# Sequence changes at the antibody interface with an antibiotic biosynthesis monooxygenase

The target is the antibiotic biosynthesis monooxygenase from *Apibacter adventoris*, possibly a single domain of it.

Target sequence, its residues written below without a chain prefix: MTELKIIATLIIKNGYNREFEEILHFIADESRKESGNISYEIHQDIKNPLKFLILETWKSQEAINEHNLTLHFKKFTDSIKNKIDMLQIDIIKKIY

Starting antibody Fv, with H: for the heavy chain, L: for the light chain and each chain numbered sequentially: VH: EVQLLESGGDLIQPGGSLRLSCAASGVNMSTKTFSWVRQAPGKGLEWVSIISKDDITQYADSVKGRFTISRDNSKNTLYLQMHSLRAEDTAVYYCARVNNPGRLDVWGKGTTVTVSS VL: DIVMTQSPSFLSASVGDRVTITCRASQGFFNNLAWYQQKPGKAPKLLIQALEEKPSGVPSRFSGSGSGTEFTLTISSLQPEDFATYYCQQYFFIPYTFGQGTKVEIK

Here is the predicted structure of the unmutated complex.
């Protein structure tokens, strides 16, 4: 099994910062409870307060797939619908 | 060889209930994720529901609250319990094995549900 | 929900033709895209997974590619058994969603 990292980049629509931070805290807390999660960290860009990065580490691709089926992931994706301008997801492995 | 065989499709009136079954062979139901997908006459595919190996379930919005996915591992069988059926639920219903991550690599032959007065 | 839009909806082609079907997603996801082939009266069959991976037994003439929100299924030399309807599917976000289908017919 190969450990995988996810970088999720989000740019939110103006006016949603407080609500969005609550949503991010929820998904981080619930995701850390999953046996396949190694880490789940929320970051905000230091210059653009509308830009967030979620840095995740998972035990395997299978762990990511189970995460995507969870109710907390579904709640997260429903909650951010129509509140974001951009979402980009990168799944990467450590090579050095 | 993994095989899936659906049954339980019928002609039923609006508001009725029906339970679909999907008998599995060549796979232990308890170790895999399974899904229901339907196809209305002359239309495309629509995902309906999924149950993970850990009994996490998810539903399409169009069926949430009316349909329940379940399985009986002792009978190696997947179920879709349908209530409050509507004309738009008319379709061929397929069960499928979900191969990790979420792709449907084995499909049954389908069972037909017709909801009509 | 992620809307998957296929182009074209219908395609008329001759045996030996190179066929290209495009699938566009309403928002980005990683490589969680599959293609299915469905012949009349039959269940769909998984053709391509994880964007470009072929399951065992899928002929080499089928290939998948794409990135971002644009994805392509290519049949390099159409064979008589390839006349079917093709569906793309995203499987990263619930609900999983399919394209509306592309019917490939004999010219």

Every structure and every binding outcome described here is computed; none has been measured.

## CDR-H2 and CDR-H3 near target E66 and N65

Round 1 combines H:D54S in CDR-H2 with H:G102M in CDR-H3. In the starting design, H:D54 places a negative charge close to the negative charge of target E66, while H:G102 has no steady contact with the target. The pair is predicted to improve binding by a wide margin, and both substitutions enter the baseline. H:S54 now hydrogen-bonds to target E66, and H:M102 lies against target N65 and L69. Removing a like-charge clash and adding a nonpolar side chain beside a leucine probably both help, though the round cannot divide the credit between them.

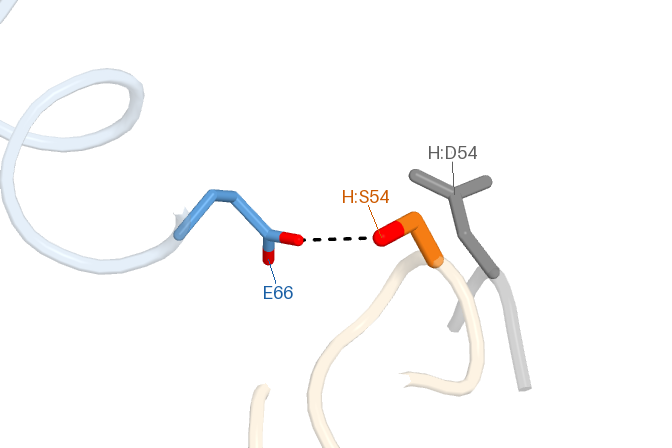
Close-up of H:D54S beside target E66, with the old side chain in gray, the new one in orange and the target residue in blue. Dashes in these pictures mark polar contacts in a single prediction; the discussion ignores those that don't recur across predictions.

## CDR-H1 and CDR-H2 opposite CDR-L3

Round 2 tests H:T33G in CDR-H1 and L:F93Y in CDR-L3. In the baseline, H:T33 makes only slight contact with target E66 and L69, and L:F93 sits against target T77, I80 and K81. Together the substitutions are predicted to impair binding, so the baseline stands. H:G33 has no side chain to offer and loses its contact; L:Y93 keeps T77 and K81 but no longer reaches I80. The tyrosine's added hydroxyl may be a poor match for a partly nonpolar patch.

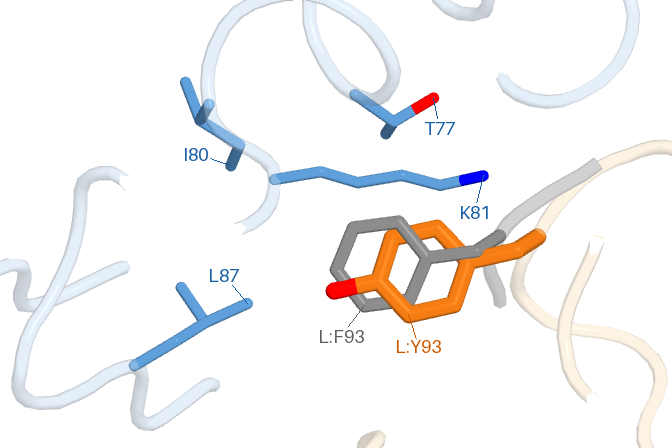
Close-up of L:F93Y with target T77, I80, K81 and L87.

Round 3 pairs H:S52P in CDR-H2 with L:Y96L in CDR-L3. H:S52 hydrogen-bonds to target E66, and L:Y96 grazes target N68 and L69. The modelled interface deteriorates severely, and neither substitution is kept. The model no longer settles on a reliable arrangement, so there are no new contacts to interpret at either position. One plausible factor is that proline lacks the hydroxyl through which serine can hydrogen-bond, but the round does not separate the two changes.

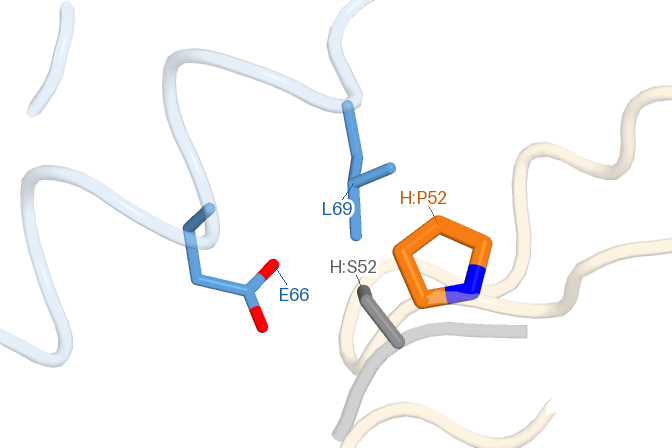
Close-up of H:S52P with target E66 and L69.

Round 4 returns to two positions already seen, with H:T33F and L:F93V. As before, the baseline H:T33 touches target E66 and L69 only lightly, and L:F93 rests on target T77, I80 and K81. This combination is predicted to be beneficial, and both substitutions join the baseline. H:F33 now lies against target N65, E66 and L69, while L:V93 contacts F73, K74 and T77. L:D1 also gains a salt bridge with K74, although H:I56 shifts from L69 and T70 to E66. The larger aromatic ring at H:33 probably covers more of the surface, but the contribution of L:V93 is not isolated.

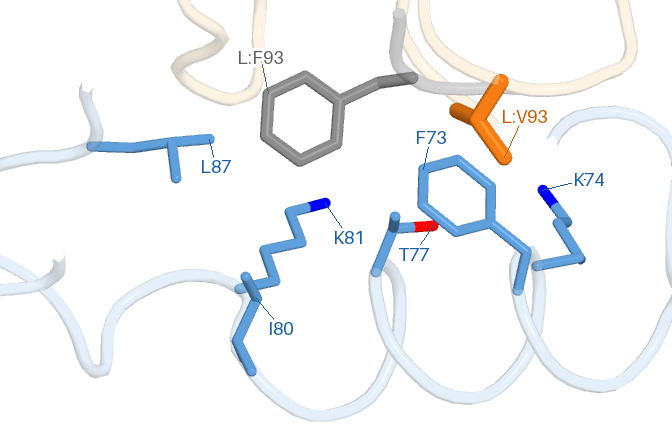
Close-up of L:F93V with target F73, K74, T77, I80, K81 and L87.

## CDR-H2 and its neighbors in CDR-H3 and CDR-L3

Round 5 introduces H:Q58S in CDR-H2 and H:N100L in CDR-H3. The side chain of H:Q58 hydrogen-bonds to the backbone of target L69; H:N100 sits against target Q61 and hydrogen-bonds to N65. Binding is predicted to be impaired, and the baseline is unchanged. H:S58 now makes only marginal contact with L69, and H:L100 lies against Q61, E62 and N65 without a hydrogen bond. Both substitutions give up polar interactions, a likely reason for the loss, but their separate effects remain unknown.

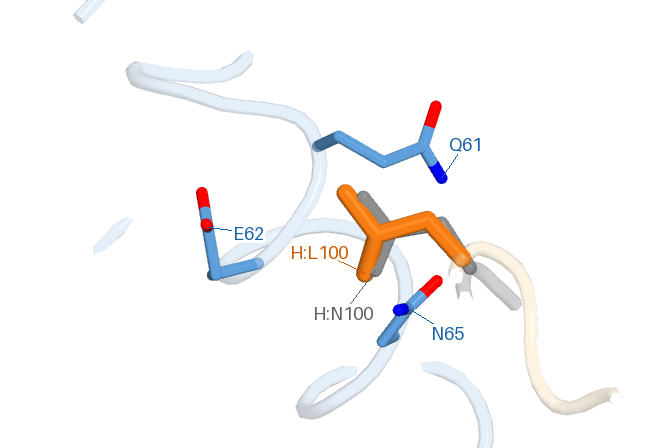
Close-up of H:N100L with target Q61, E62 and N65.

Round 6 makes H:K53R in CDR-H2 and L:I94W in CDR-L3. H:K53 lies along target E62, and the backbone of L:I94 hydrogen-bonds to target K74. The substitutions are predicted to be deleterious together, and neither is carried forward. H:R53 retains its contact with E62 and adds a salt bridge, so the contacts there do not explain the decline. L:W94 moves onto L69 and loses the hydrogen bond to K74, while H:F33 loses its contact with L69. The bulk of tryptophan may disturb this region, though that is only an inference.

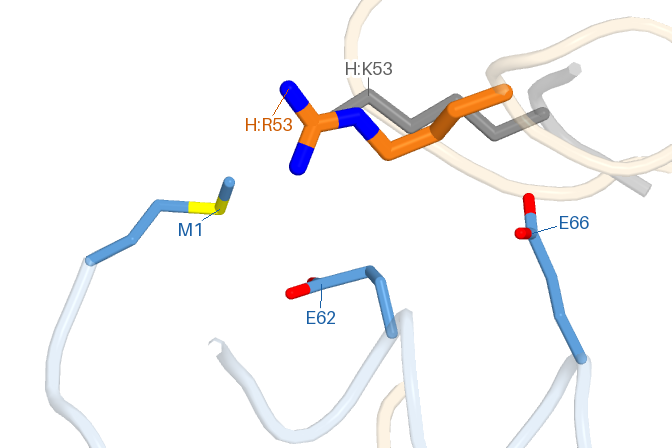
Close-up of H:K53R with target M1, E62 and E66.

Round 7 changes three CDR-H2 residues at once: H:S54H, H:I56N and H:Q58K. H:S54 hydrogen-bonds to target E66 through both backbone and side chain, H:I56 rests against E66, and the side chain of H:Q58 bonds to the backbone of L69. The modelled interface deteriorates, leaving the baseline as it was. H:N56 gains a hydrogen bond to E66, but H:H54 is left with only a faint contact there, and H:K58 touches L69 without the former hydrogen bond. H:S52 also loses its packing against E66. The lost hydrogen bonds at H:54 and H:58 may outweigh the new one at H:56.

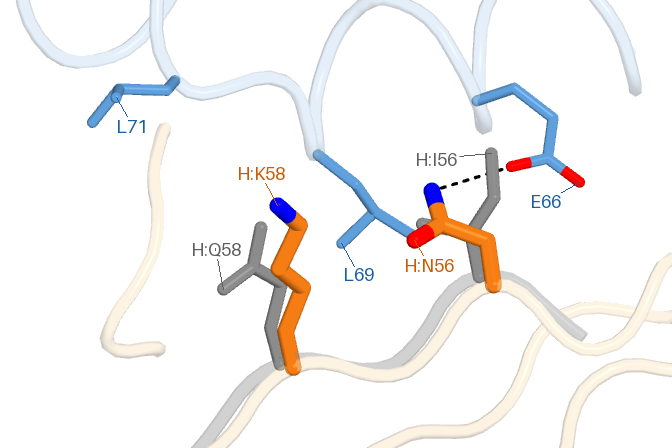
Close-up of H:Q58K and H:I56N with target E66, L69 and L71.

Round 8 joins H:Q58Y in CDR-H2 to H:P101G in CDR-H3. H:Q58 holds its hydrogen bond to the backbone of target L69, and H:P101 lightly contacts target Q61 and N65. This pair is predicted to impair binding and is not adopted. H:Y58 keeps the hydrogen bond and adds packing against L69, whereas H:G101 has no steady contact. Nearby, H:N100 exchanges its side-chain hydrogen bond to N65 for one from its backbone. Because much of the contact pattern survives, it does not fully explain the result; glycine's greater flexibility in CDR-H3 is one possible cause.

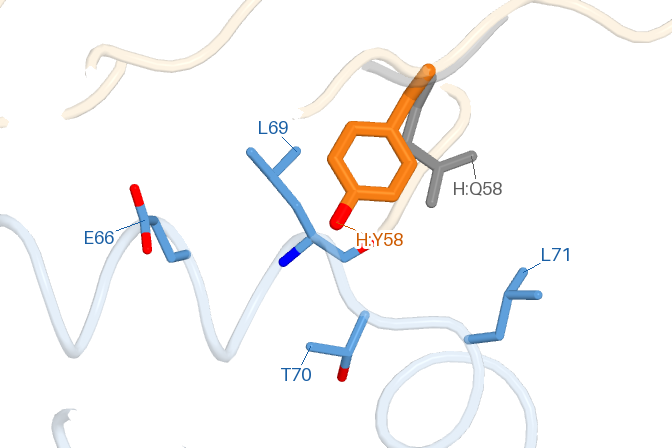
Close-up of H:Q58Y with target E66, L69, T70 and L71.

## CDR-L3 and the facing heavy-chain loops

Round 9 combines H:N100L in CDR-H3, L:E52S in CDR-L2 and L:F92W in CDR-L3. H:N100 contacts target Q61 and hydrogen-bonds to N65, L:E52 has no steady contact, and L:F92 sits against target F73 and T77. The set is predicted to be neutral, and the baseline does not change. H:L100 again trades its hydrogen bond for contacts with Q61, E62 and N65. L:S52 remains out of contact, while L:W92 keeps F73 and T77 and also reaches L87. A gain from the larger aromatic side chain may offset a loss at H:100, but this round alone cannot show it.

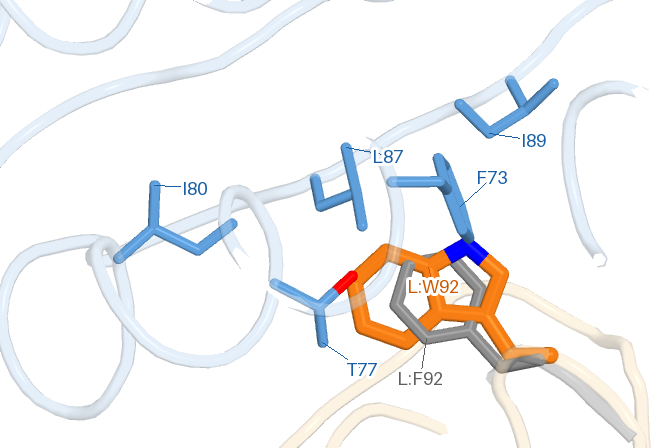
Close-up of L:F92W with target F73, T77, I80, L87 and I89.

Round 10 places tyrosine at two heavy-chain positions, through H:S52Y in CDR-H2 and H:P101Y in CDR-H3. H:S52 hydrogen-bonds to target E66 and lies against it; H:P101 has slight contact with target Q61 and N65. Binding is predicted to be severely impaired, and neither tyrosine is retained. No dependable arrangement emerges from the model, so the new contacts cannot be read. Tyrosine is much larger than either residue it replaces, and crowding is a reasonable suspicion, but the two positions are not tested separately.

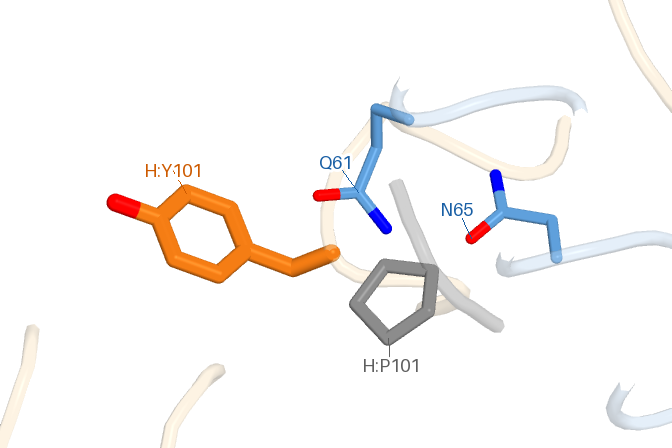
Close-up of H:P101Y, laid onto the earlier design's pose, with target Q61 and N65.

Round 11 brings together H:F34L in CDR-H1 with L:F92W and L:Y96L in CDR-L3. H:F34 has no steady target contact, L:F92 rests against target F73 and T77, and L:Y96 lies on target L69. The modelled interface improves, and all three substitutions enter the baseline. L:W92 retains F73 and T77, adds L87 and forms a backbone hydrogen bond to N68. H:L34 still makes no steady contact, and L:L96 leaves L69 just as L:I94 gains it. The broader nonpolar surface of tryptophan is a likely contributor, but the three effects remain combined.

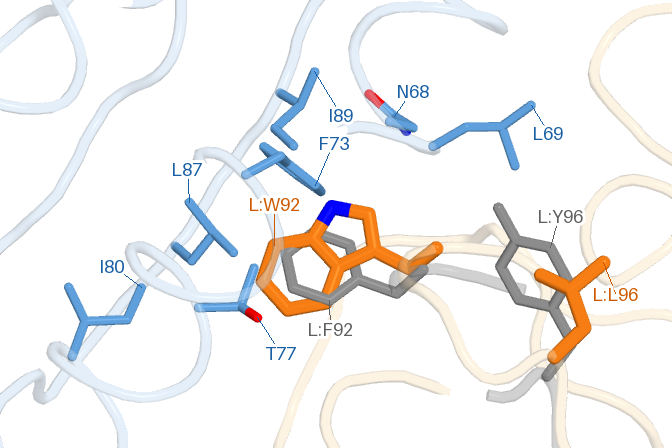
Close-up of L:F92W and L:Y96L with target N68, L69, F73, T77, I80, L87 and I89.

## CDR-H3 with CDR-H1 and CDR-H2

Round 12 applies H:N28T in CDR-H1, H:I56V in CDR-H2 and H:N100L in CDR-H3. H:N28 is out of steady contact and H:I56 lies against target E66. In the current baseline, H:N100 touches target Q61 and hydrogen-bonds to both E62 and N65. The trio is predicted to be strongly deleterious, so the baseline remains. H:T28 still has no steady contact, H:V56 keeps only a trace of contact with E66, and H:L100 meets Q61, E62 and N65 without hydrogen bonds. H:K53 gains a salt bridge with E62, which evidently does not compensate. Leucine's inability to replace asparagine's polar interactions is a plausible cause.

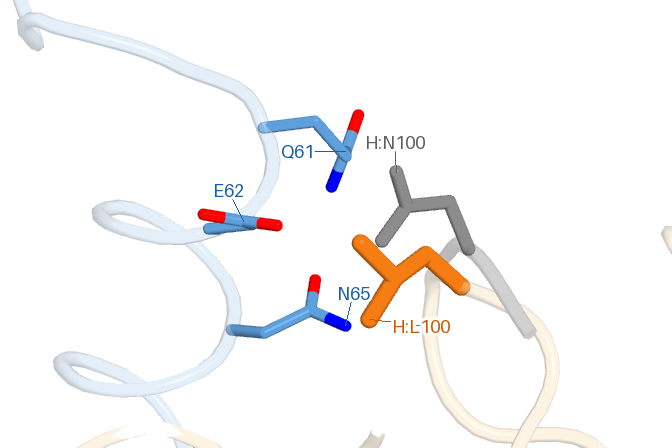
Close-up of H:N100L with target Q61, E62 and N65.

Round 13 pairs H:P101R in CDR-H3 with L:Y91V in CDR-L3. The backbone of H:P101 hydrogen-bonds to target N65, and L:Y91 has no steady target contact. Little change in binding is predicted, and the baseline is kept. H:R101 loses its contact, but the backbone of H:N100 now bonds to N65; L:V91 stays out of contact. Elsewhere, H:N100 loses its hydrogen bond to E62, while the backbone of H:S54 gains one to E66. These losses and gains may roughly cancel.

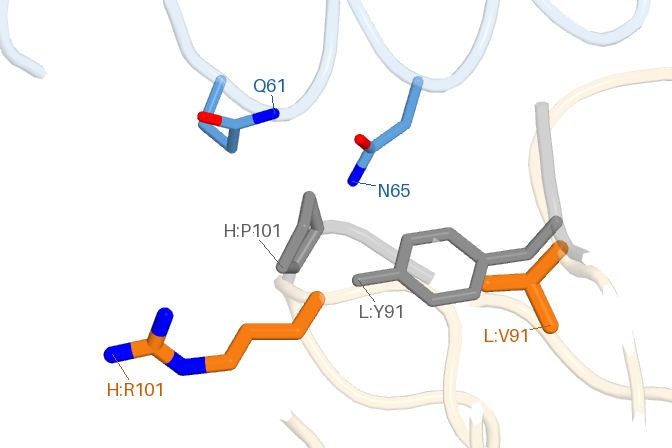
Close-up of H:P101R, from the round that also carries L:Y91V, with target Q61 and N65.

Round 14 uses H:N28T and H:I56V without any change in CDR-H3. H:N28 has no steady contact, and H:I56 rests against target E66. The pair is predicted to be neutral, and the baseline is retained. H:T28 remains out of contact and H:V56 only brushes E66. Valine is slightly smaller than isoleucine but still nonpolar, which may explain the tolerance. This round differs from round 12 only by lacking H:N100L, so the comparison assigns round 12's large predicted loss to that leucine, at least in this context.

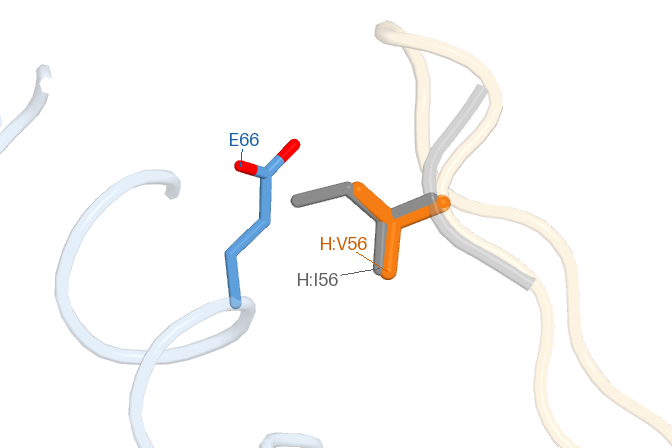
Close-up of H:I56V with target E66.

Round 15 changes H:K53T and H:Q58S in CDR-H2 together with H:N100L in CDR-H3. H:K53 lies along target E62. H:Q58 contacts L69 and hydrogen-bonds to its backbone, and H:N100 touches Q61 while bonding to E62 and N65. The modelled interface deteriorates sharply, and nothing is carried forward. H:T53 has only slight contact with E62 and E66, H:S58 has none that is steady, and H:L100 repeats its packing without hydrogen bonds. The shorter side chains in CDR-H2 probably add to the loss at H:100, but their shares are not resolved.

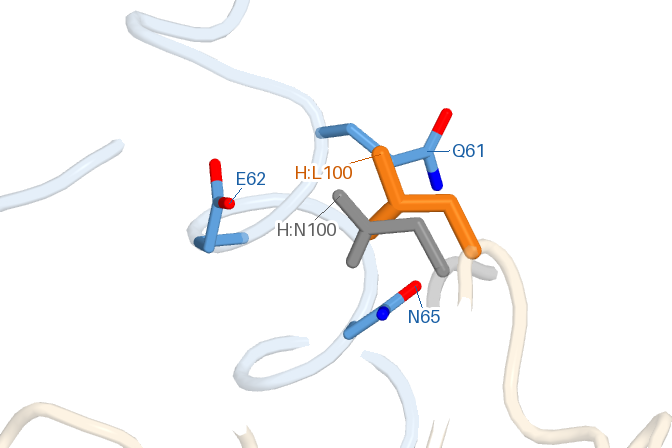
Close-up of H:N100L, tested with H:K53T and H:Q58S, beside target Q61, E62 and N65.

Round 16 tests H:F33N in CDR-H1 and H:P101V in CDR-H3. H:F33 spans target E62, N65, E66 and L69, while the backbone of H:P101 hydrogen-bonds to N65. A large loss of binding is predicted, and both residues stay as they were in the baseline. The model gives no trustworthy placement for the variant, so its contacts offer no explanation. Asparagine is smaller and more polar than phenylalanine and is unlikely to replace its broad coverage, though H:P101V may also contribute.

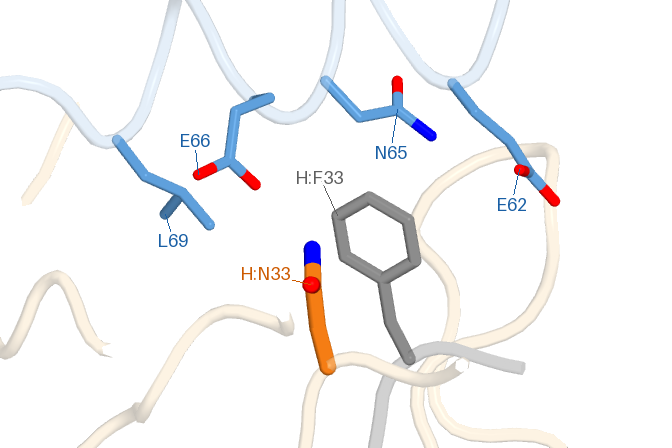
Close-up of H:F33N with target E62, N65, E66 and L69.

Round 17 combines H:I56V in CDR-H2 with H:N100L in CDR-H3. H:I56 sits against target E66, and H:N100 contacts Q61 and hydrogen-bonds to E62 and N65. The substitutions are predicted to be strongly deleterious, and the baseline stands. H:V56 has no steady contact, while H:L100 again packs against Q61, E62 and N65 without a hydrogen bond. Since H:I56V is tolerated alongside H:N28T in round 14, the lost polar interactions at H:100 are the likelier cause.

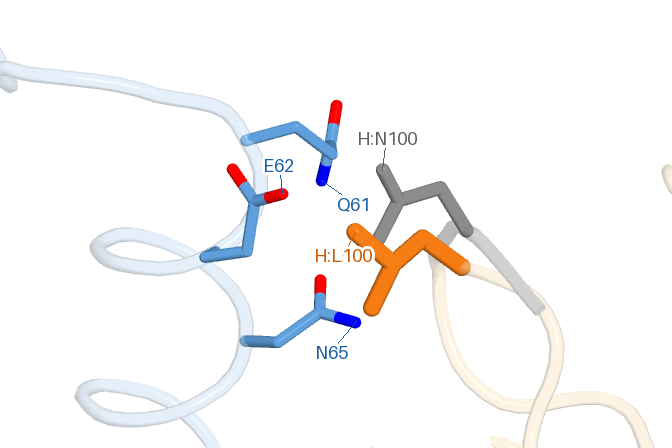
Close-up of H:N100L, tested with H:I56V, beside target Q61, E62 and N65.

## The complete interface

The overall best design is the baseline set in round 11. It carries H:T33F, H:F34L, H:D54S and H:G102M with L:F92W, L:F93V and L:Y96L, and its predicted binding is far better than that of the starting antibody.

Best design: VH: EVQLLESGGDLIQPGGSLRLSCAASGVNMSTKFLSWVRQAPGKGLEWVSIISKSDITQYADSVKGRFTISRDNSKNTLYLQMHSLRAEDTAVYYCARVNNPMRLDVWGKGTTVTVSS VL: DIVMTQSPSFLSASVGDRVTITCRASQGFFNNLAWYQQKPGKAPKLLIQALEEKPSGVPSRFSGSGSGTEFTLTISSLQPEDFATYYCQQYWVIPLTFGQGTKVEIK

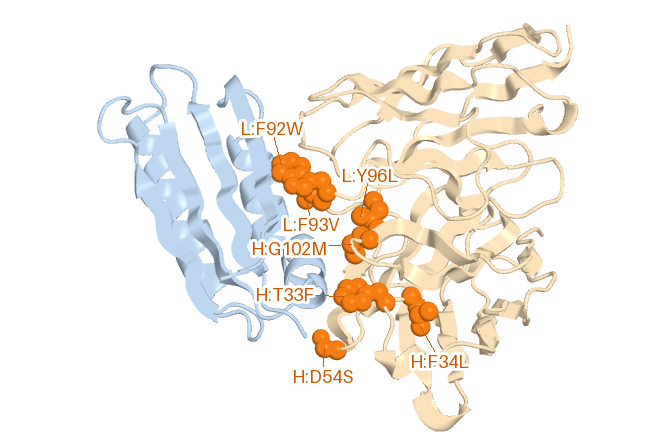
The whole complex, with the target in pale blue, the binder in pale orange and the side chains that differ from the start as orange spheres.

## What this target wants from a binder

The predictions favor a heavy chain that combines nonpolar coverage of target L69 with polar contacts to E62, N65 and E66. At H:33, a large aromatic residue is favored: phenylalanine appears in an improving round, while glycine and asparagine appear in losing ones. H:M102 adds nonpolar contact with N65 and L69. At H:54, a small polar residue suits E66 better than an acid, although the evidence comes from combined changes.

H:N100 has the clearest support. Its asparagine hydrogen-bonds to E62 and N65, and leucine is costly in the later baseline even though it contacts the same stretch of the target. H:S52 and H:Q58 are also best left alone on present evidence: every tested replacement falls in a losing round, always with other substitutions. Lysine at H:53 suits acidic E62, but its replacements were never tested alone. H:56 appears to accept valine, and H:101 accepts arginine in one neutral round, while its other replacements remain unresolved.

On the light chain, the predictions favor tryptophan at L:92, against F73, T77 and L87, and valine at L:93, near F73, K74 and T77. Isoleucine at L:94 contacts L69 and K74; tryptophan there belongs to a losing round. L:D1 offers a negative charge to K74.

What to avoid, then, is acidic side chains facing E66, the loss of hydrogen bonds around E62, N65 and the L69 backbone, and bulky or rigid replacements at H:52. Extra contact alone is not a reliable guide, since several losing variants gain contacts while giving up others.